A binder at this site on a YbaY family lipoprotein from Alphaproteobacteria faced a mixed chemical surface. The target's strands carried valine, leucine and isoleucine side chains among arginines and acidic residues, and the adjoining loops were largely polar. The problem was to cover nonpolar surface without leaving charged groups or backbone amides buried and unpaired.

Target sequence: MTMTRKTLLAGLLATGVAACIGQAQAQAQTQGPGRSGLDGGRLTGTVAYRERIALPRDAVIEISLVDVARQDAPARRIARTRIVSRGRQPPIPFVLSYPSDRSRDGYAEYAVQARIESRGQLLFITDTRNALPPGGRIDLMLVRVDR

Starting binder, a 126-residue nanobody (VHH): EVQLLESGGGLVQAGDSLRLSCAASGRTVSIVVTGWFRQAPGKEREFVAAIFFPRNSTYYADSVKGRFTISRDNAKNTVYLQMNSLKPEDTAIYYCAAKKYFFRDRVGRAKAYDYWGQGTQVTVSS

Co-folded model of the target and the binder:
């Protein structure tokens, strides 16, 4: 039986060390994404909708990352990218680069929104909360804006 | 930048109806929720109704359900509050407000709204 795995882990902790036991506990408590803030990165994926409606060539697809942690303040936009459709049809791929963000209130909560506009009209939008995924990829399903 | 302008307030008697309008101008494509709040003298601003216009989903405070109806005219960028069976306790300044981002749990939270009108007075005499 390989009890040497536990001994090896203890050995590694001993070499790297007495400070590491305290640091591991602190690391477990405070600094993960979505709780204390956000390390910068890239979000990729697609936007699509279920309706059989062609996008206008001038349609603008906007993907936003927003901080929604506070119920008593407006949501805060962290990052945005915009894509002109130019004849492409869903699913439309996107890349959203975003900066680091830190919340000093102890909690951060990030959501992704997508919307499609043309000629001053909102055509499609996400209507559910889409959390920022830990794997960096999300496929967003939009709903048609009712007339 | 979005501007909201309320209209339609006035003095009416209990039992009467009144329709408020909230006209939006500026970059109106950026807003997806319009809500109504009201504030009586000496009281905090309270939620009345909201509409998430992409799905025409509506939300009402319990005190106005069945009496008030919120609706939107997309072509005019205008949201209406039809107020029927008005009561003296409906007397307040009515404010229109709008949000850029929809979160269902925040539609009743005044402080979560991005844009505000200046308000219109509704007075219901008994």
């Amino acid at each position: 039986m390989t009890m040497t795995r536990k001994t090896l882990l203890a050995g590694l902790l001993a070499t790297g060390v007495a400070a590491c036991i305290g640091q591991a506990q602190a690391q477990a408590q405070t600094q993960g994404p979505g709780r204390s803030g956000l390390d910068g990165g890239r979000l990729t994926g697609t936007v699509a909708y279920r309706e059989r409606i062609a996008l206008p060539r001038d349609a603008v697809i906007e993907i936003s990352l927003v901080d929604v942690a506070r119920q008593d303040a407006p949501a805060r936009r962290i990052a945005r990218t915009r894509i002109v459709s130019r004849g492409r049809q869903p699913p439309i791929p996107f890349v959203l680069s975003y900066p680091s963000d830190r919340s000093r209130d102890g909690y951060a909560e990030y959501a992704v929104q997508a919307r499609i506009e043309s000629r001053g009209q909102l055509l499609f939008i996400t209507d559910t909360r889409n959390a920022l995924p830990p794997g960096g990829r999300i496929d967003l399903m939009l709903v048609r804006v009712d007339r | 930048e979005v501007q909201l302008l309320e209209s339609g307030g006035g003095l009416v008697q209990a039992g009467d109806s009144l329709r408020l309008s909230c006209a939006a101008s500026g970059r109106t494509v950026s807003i997806v929720v319009t809500g109504w709040f009201r504030q009586a003298p000496g009281k905090e601003r309270e939620f009345v109704a909201a509409i998430f216009f992409p799905r025409n989903s509506t939300y009402y405070a319990d005190s106005v359900k069945g009496r008030f109806t919120i609706s939107r005219d997309n072509a005019k960028n205008t949201v209406y509050l039809q107020m029927n069976s008005l009561k003296p306790e409906d007397t307040a300044i009515y404010y229109c407000a709008a949000k850029k981002y929809f979160f269902r749990d925040r539609v009743g939270r005044a402080k979560a709204y991005d844009y505000w009108g200046q308000g219109t007075q509704v007075t219901v005499s008994s």

None of these binders was made or assayed; all structures and binding outcomes were computed. Residues were numbered sequentially along each chain, not by an antibody scheme. Each variant was built on, and compared with, the current lead, initially the starting design.

## Variant 1: V29S and R106G

Under V29S and R106G, predicted affinity for the target held steady. In CDR1, Ser29 kept the backbone hydrogen bond to target Arg115 and traded packing on Leu122 for a hydrogen bond to Glu117. In CDR3, Gly106 lost the arginine's hydrogen bonds to the target backbone at Val68 and Arg70, but also removed a positive charge near Arg129. Gains and losses may have cancelled, and neither edit was kept.

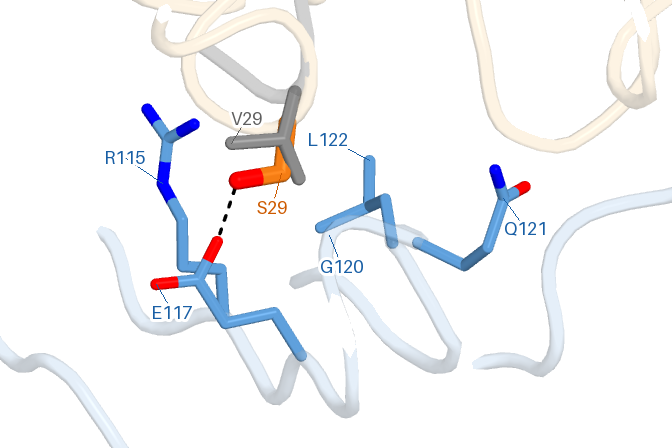
V29S beside target Arg115, Glu117 and Leu122, with the old side chain in gray, the new one in orange and target residues in blue. Each close-up shows one of several predicted models, with close polar atoms joined by dashes; only those that persist from model to model count as bonds in the text.

## Variant 2: S30G and D105T

Under S30G and D105T, the computed affinity of this binder moved sharply downward. In the lead, binder Ser30 had grazed target Arg115, and binder Asp105 had formed a salt bridge with target Arg129. The variant could not be placed reliably on the target, so the lost charge and a more flexible CDR1 remained only possible causes.

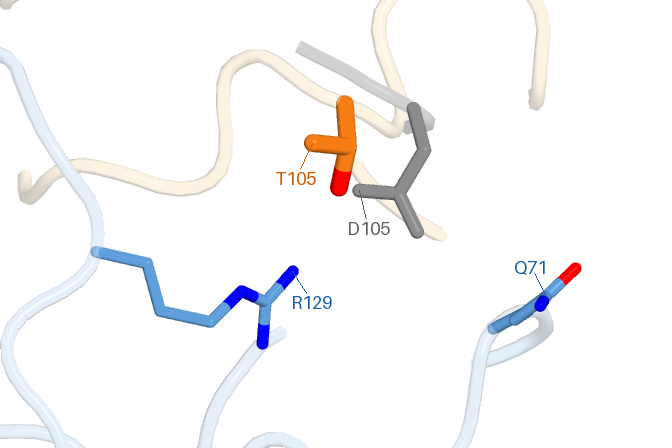
D105T, overlaid on the earlier design's pose, with target Gln71 and Arg129.

## Variant 3: N56G and A112S

With N56G and A112S, modelled affinity appeared the same as that of the current lead. Both before and after, binder residue 56 only brushed target Asp146, and binder residue 112 lay at the edge of target Gln71, Ala73 and Pro74. Such peripheral positions presumably had little to gain or lose.

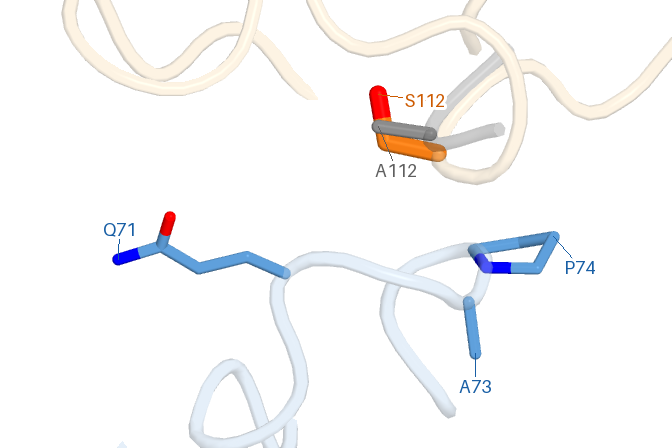
A112S with target Gln71, Ala73 and Pro74.

## Variant 4: V29A and P54G

The V29A, P54G variant showed improved predicted binding and became the current lead. Binder Ala29 retained the backbone hydrogen bond to target Arg115 but packed only on Gln121. In CDR2, Gly54 gave up the proline's packing on target Ile125 and Val145 and its backbone bond with Asp146.

Neighbouring binder residues gained contacts: Ser30 made a backbone hydrogen bond to target Arg115, Phe52 reached target Ile125, and Arg55 paired backbones with target Arg144. Smaller residues may have let the loops settle differently, although this variant did not separate the two edits.

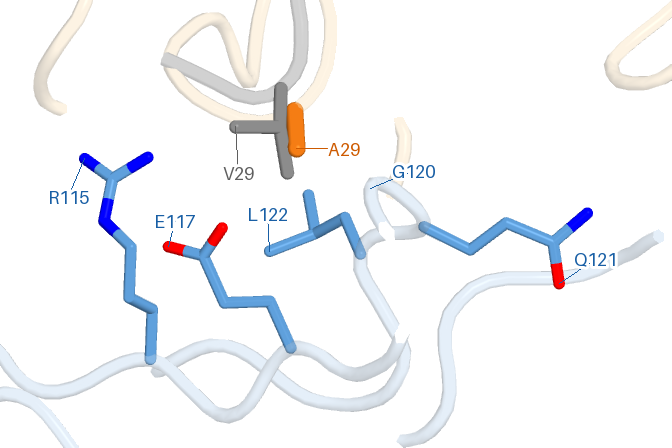
V29A with target Arg115, Glu117, Gly120, Gln121 and Leu122.

## Variant 5: S30Y and D105Y

Under S30Y and D105Y, predicted binding was essentially unaffected, and the lead stayed. Binder Tyr30 kept the bond to target Arg115, as suited a contact made through backbone. Binder Tyr105 lost the salt bridge with target Arg129 and found no stable partner. Either that bridge was dispensable, or new contacts, including a backbone bond between binder Phe53 and target Asp146, compensated.

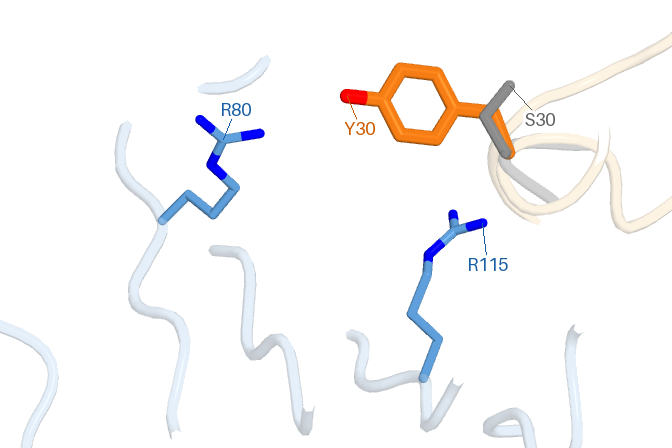
S30Y with target Arg80 and Arg115.

## Variant 6: F102D and D105F

Under F102D and D105F, expected affinity for the target went down steeply. Binder Phe102 had rested against target Asp127, and binder Asp105 had paired with target Arg129. No dependable bound arrangement emerged for the variant. A carboxylate at position 102 could have repelled target Asp127, and the tolerance of an aromatic residue at 105 in variant 5 also pointed toward F102D, without proving it responsible.

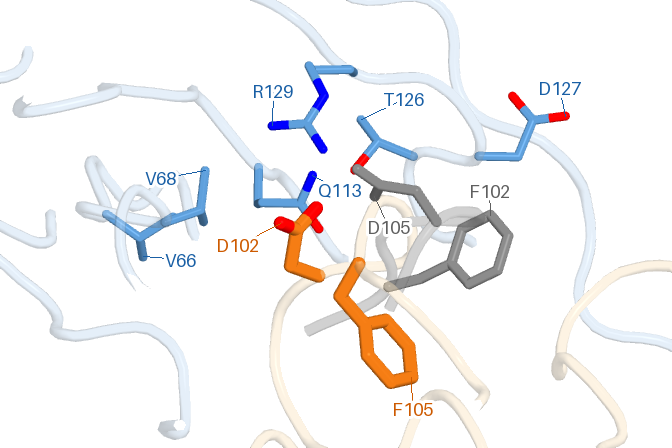
F102D and D105F, overlaid on the earlier design's pose, with target residues including Gln113, Asp127 and Arg129.

## Variant 7: G54N and Y113F

Under G54N and Y113F, the binder's predicted affinity moved far downward. Binder Gly54 had made only glancing contact with target Ile125, Val143 and Arg144, as had binder Tyr113 with target Pro74. The variant's placement was uncertain, and these sparse contacts did not explain the loss.

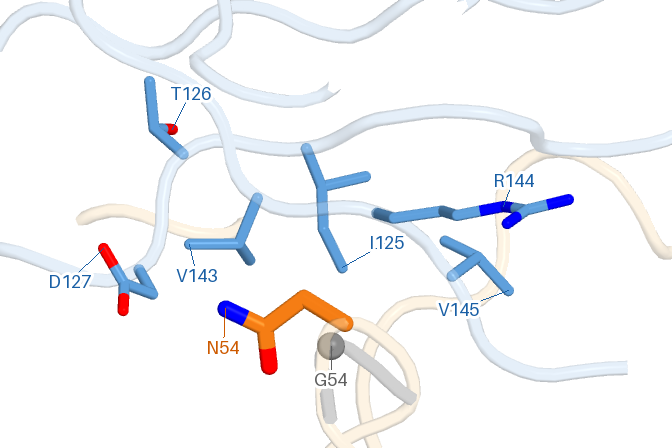
G54N, overlaid on the earlier design's pose, near target Ile125, Val143 and Arg144.

## Variant 8: F103I and K111D

With F103I and K111D, computed affinity appeared lower than that of the current lead. Binder Phe103 had covered target Val66, Val68, Ala111 and Gln113, whereas Ile103 reached only Val68. The branched side chain probably filled this largely nonpolar patch less well than the ring. Binder Asp111 still lay against target Asp72, now placing two acids together, so either edit could have contributed.

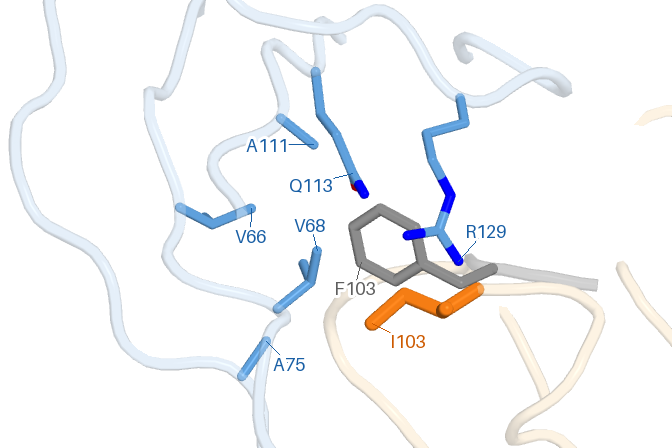
F103I with target Val66, Val68, Ala111 and Gln113.

## Variant 9: F52I and R106K

The F52I, R106K variant showed unchanged predicted binding and was not carried forward. Binder Ile52 lost the ring's packing on target Ile125 and Asp127. Binder Lys106 still bonded to the backbone of target Val68 and touched Gln71, but lost the arginine's bond to Arg70 and salt bridge with Glu109. The bridge from binder Asp105 to target Arg129 also disappeared, suggesting that none of these lost contacts was essential.

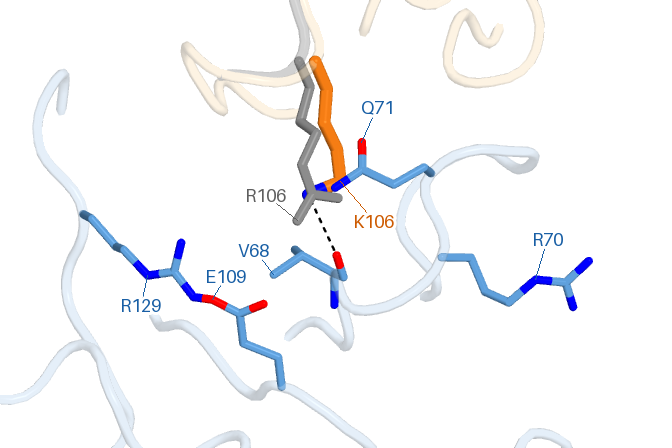
R106K with target Val68, Arg70, Gln71, Glu109 and Arg129.

## Variant 10: V32I and R55Q

Under V32I and R55Q, modelled binding to the target was worse. Binder Ile32 kept contact with target Ile125 and added Leu122. Binder Gln55, however, lost the arginine's packing on target Val143 and its backbone pairing with Arg144. A looser CDR2 or crowding from the larger residue at 32 might have accounted for the decline.

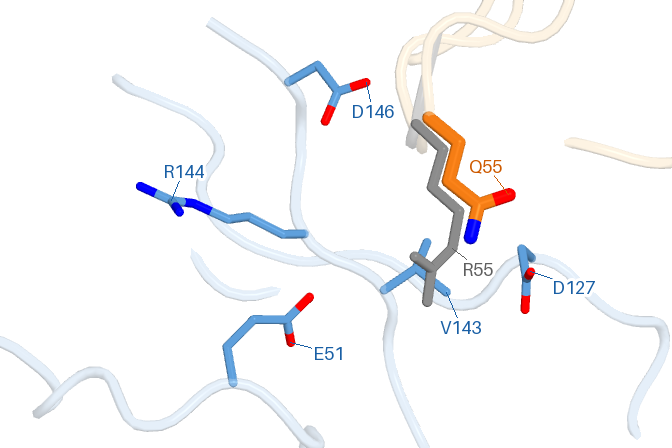
R55Q with target Asp127, Val143, Arg144 and Asp146.

## Variant 11: F52Y and D114L

Under F52Y and D114L, predicted affinity for the target went down greatly. Binder Tyr52 preserved packing on target Ile125 and Asp127 and added a hydrogen bond to the backbone of Thr126. Binder Leu114 scarcely reached target Pro74, against which the aspartate had packed. Elsewhere in CDR3, Phe102 lost contact with target Asp127 and Arg106 lost its bond to target Arg70, suggesting a wider disturbance of that loop.

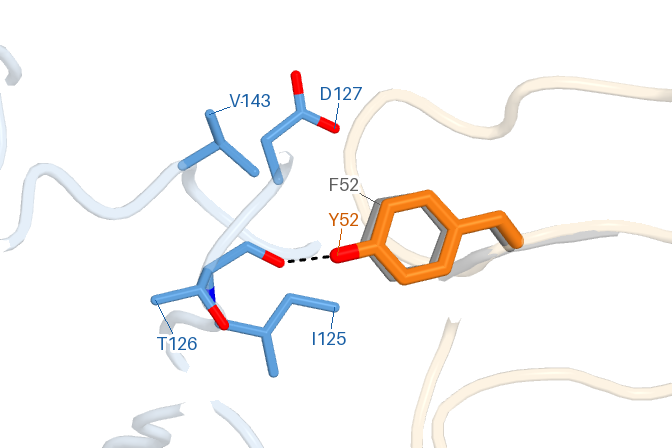
F52Y with target Ile125, Thr126, Asp127 and Val143.

## Variant 12: S30D and F52L

Under S30D and F52L, the computed affinity of this binder moved upward, and the variant became the current lead. Binder Asp30 kept the backbone hydrogen bond to target Arg115, while binder Leu52 no longer made lasting contact with the target. Binder Ala29 shifted from target Gln121 to Leu122, and binder Tyr101 gained packing on target Arg77, although binder Arg55 lost its hold on target Val143 and Arg144.

An acid near an arginine could have helped electrostatically, or the smaller residue at 52 could have allowed a better overall fit. The contacts did not decide between these readings.

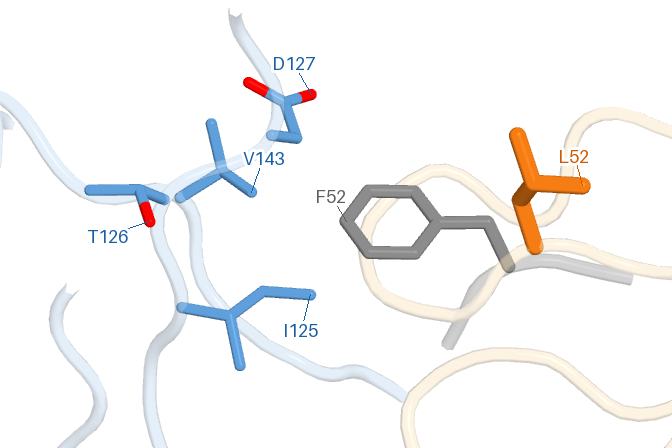
F52L with target Ile125, Thr126, Asp127 and Val143.

## Variant 13: F53S and D114G

With F53S and D114G, predicted affinity appeared far lower than that of the current lead. Binder Ser53 gained packing on target Val145 and a backbone bond with Asp146, where the phenylalanine had only skimmed Ile125. Binder Gly114 largely lost target Pro74, and binder Asp30 and Lys100 both lost their backbone bonds to target Arg115. The added CDR2 contacts apparently could not offset these losses.

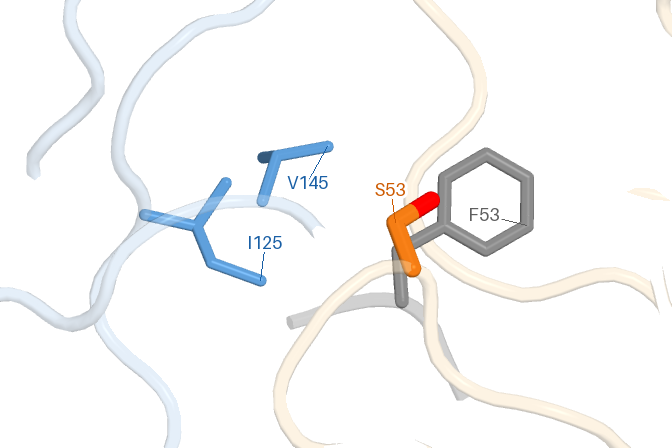
F53S with target Ile125 and Val145.

## Variant 14: A29H and F53L

The A29H, F53L variant showed strongly reduced binding in the prediction. Binder His29 kept the bond to target Arg115 and added one to Glu117 but left Leu122, while binder Leu53 remained marginal. In CDR3, Lys100 lost its backbone bond to target Arg115, and Phe102 lost its packing on target Ile125. Either a bulky residue at 29 or removal of the ring at 53 may have shifted the binder.

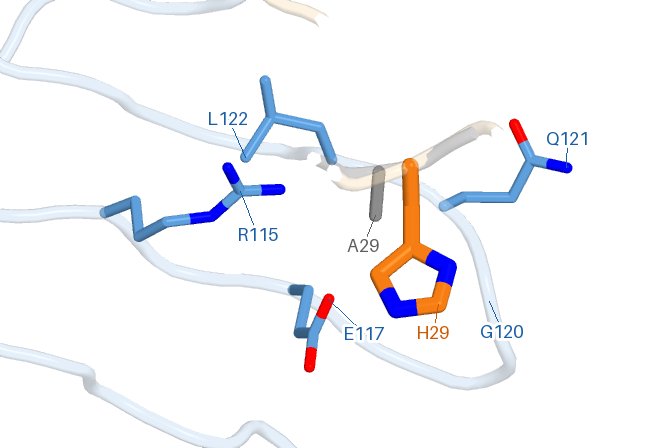
A29H with target Arg115, Glu117, Gly120 and Leu122.

## Variant 15: D105Y and D114W

Under D105Y and D114W, computed binding was much worse. Binder Tyr105 exchanged the salt bridge with target Arg129 for a hydrogen bond to Glu109. Binder Trp114 still lay against target Pro74, but binder Asp30 lost its bond to target Arg115 and binder Phe102 left target Ile125.

D105Y had been tolerated on an earlier lead in variant 5, which made D114W the likelier cause. Contact with target Pro74 alone therefore seemed insufficient, and the aspartate may have supported the shape of CDR3.

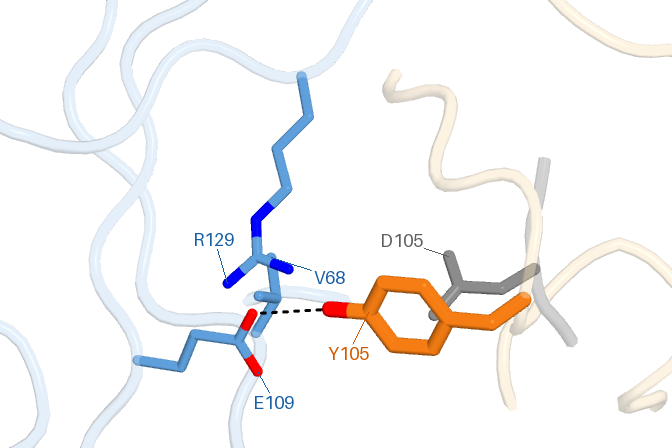
D105Y with target Val68, Glu109 and Arg129.

## Variant 16: A29V and D30S

Under A29V and D30S, predicted affinity held steady, and the lead was retained. Both restored starting residues kept their backbone bonds to target Arg115, and binder Val29 added packing on target Gly120 and Gln121. Because this variant differed from the start only by F52L and P54G, those two CDR2 edits together appeared sufficient for most of the accumulated gain.

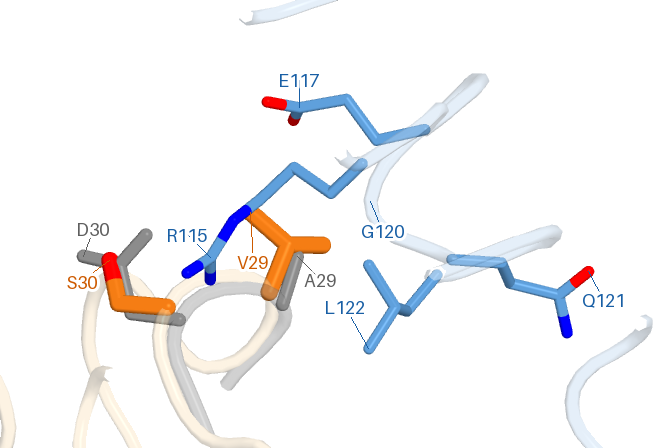
A29V and D30S with target Arg115, Glu117, Gly120, Gln121 and Leu122.

## The final design and the site's preferences

Variant 12 was the best design overall. It carried V29A, S30D, F52L and P54G, and was predicted to bind far better than the start, with a confidently modelled interface.

Final sequence: EVQLLESGGGLVQAGDSLRLSCAASGRTADIVVTGWFRQAPGKEREFVAAILFGRNSTYYADSVKGRFTISRDNAKNTVYLQMNSLKPEDTAIYYCAAKKYFFRDRVGRAKAYDYWGQGTQVTVSS

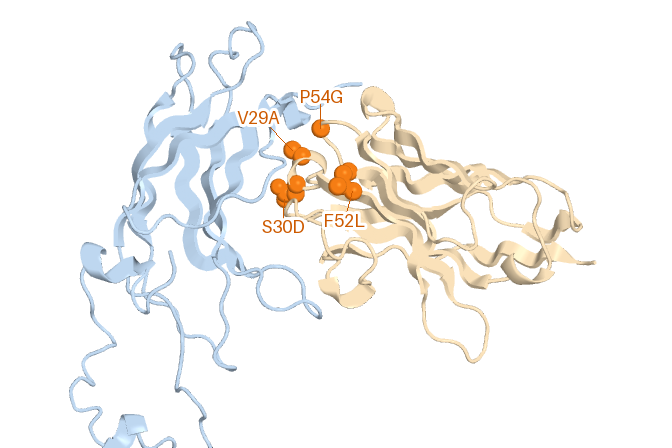
The whole final complex, with the target in pale blue, the binder in pale orange and side chains that differ from the start as orange spheres.

The predictions favored an interface centred on three aromatic residues of CDR3. Binder Tyr101 covered target Val66, Ala75, Arg77 and Gln113, binder Phe102 lay on target Ile125 and Asp127, and binder Phe103 spanned the patch around target Val66, Val68 and Ala111. Beside them, the backbones of binder residues 29, 30 and 100 bonded to target Arg115. Alanine or valine suited position 29, and position 30 accepted serine, aspartate or tyrosine. The salt bridge from binder Asp105 to target Arg129 persisted in the final design but appeared replaceable.

In CDR2, the predictions favored leucine at 52 together with glycine at 54, apparently for overall fit more than direct contact. They also favored keeping binder Asp114 and Phe53, since every variant that replaced either fared far worse, though always with a second edit present. With the same caveat, the binder changes to avoid were an acid at 102 or 111 facing a target aspartate, loss of the ring at 103, histidine at 29, glycine at 30 and asparagine at 54. Added hydrogen bonds at the rim did not rescue predicted binding when the CDR3 packing or the backbone bonds to target Arg115 were disturbed.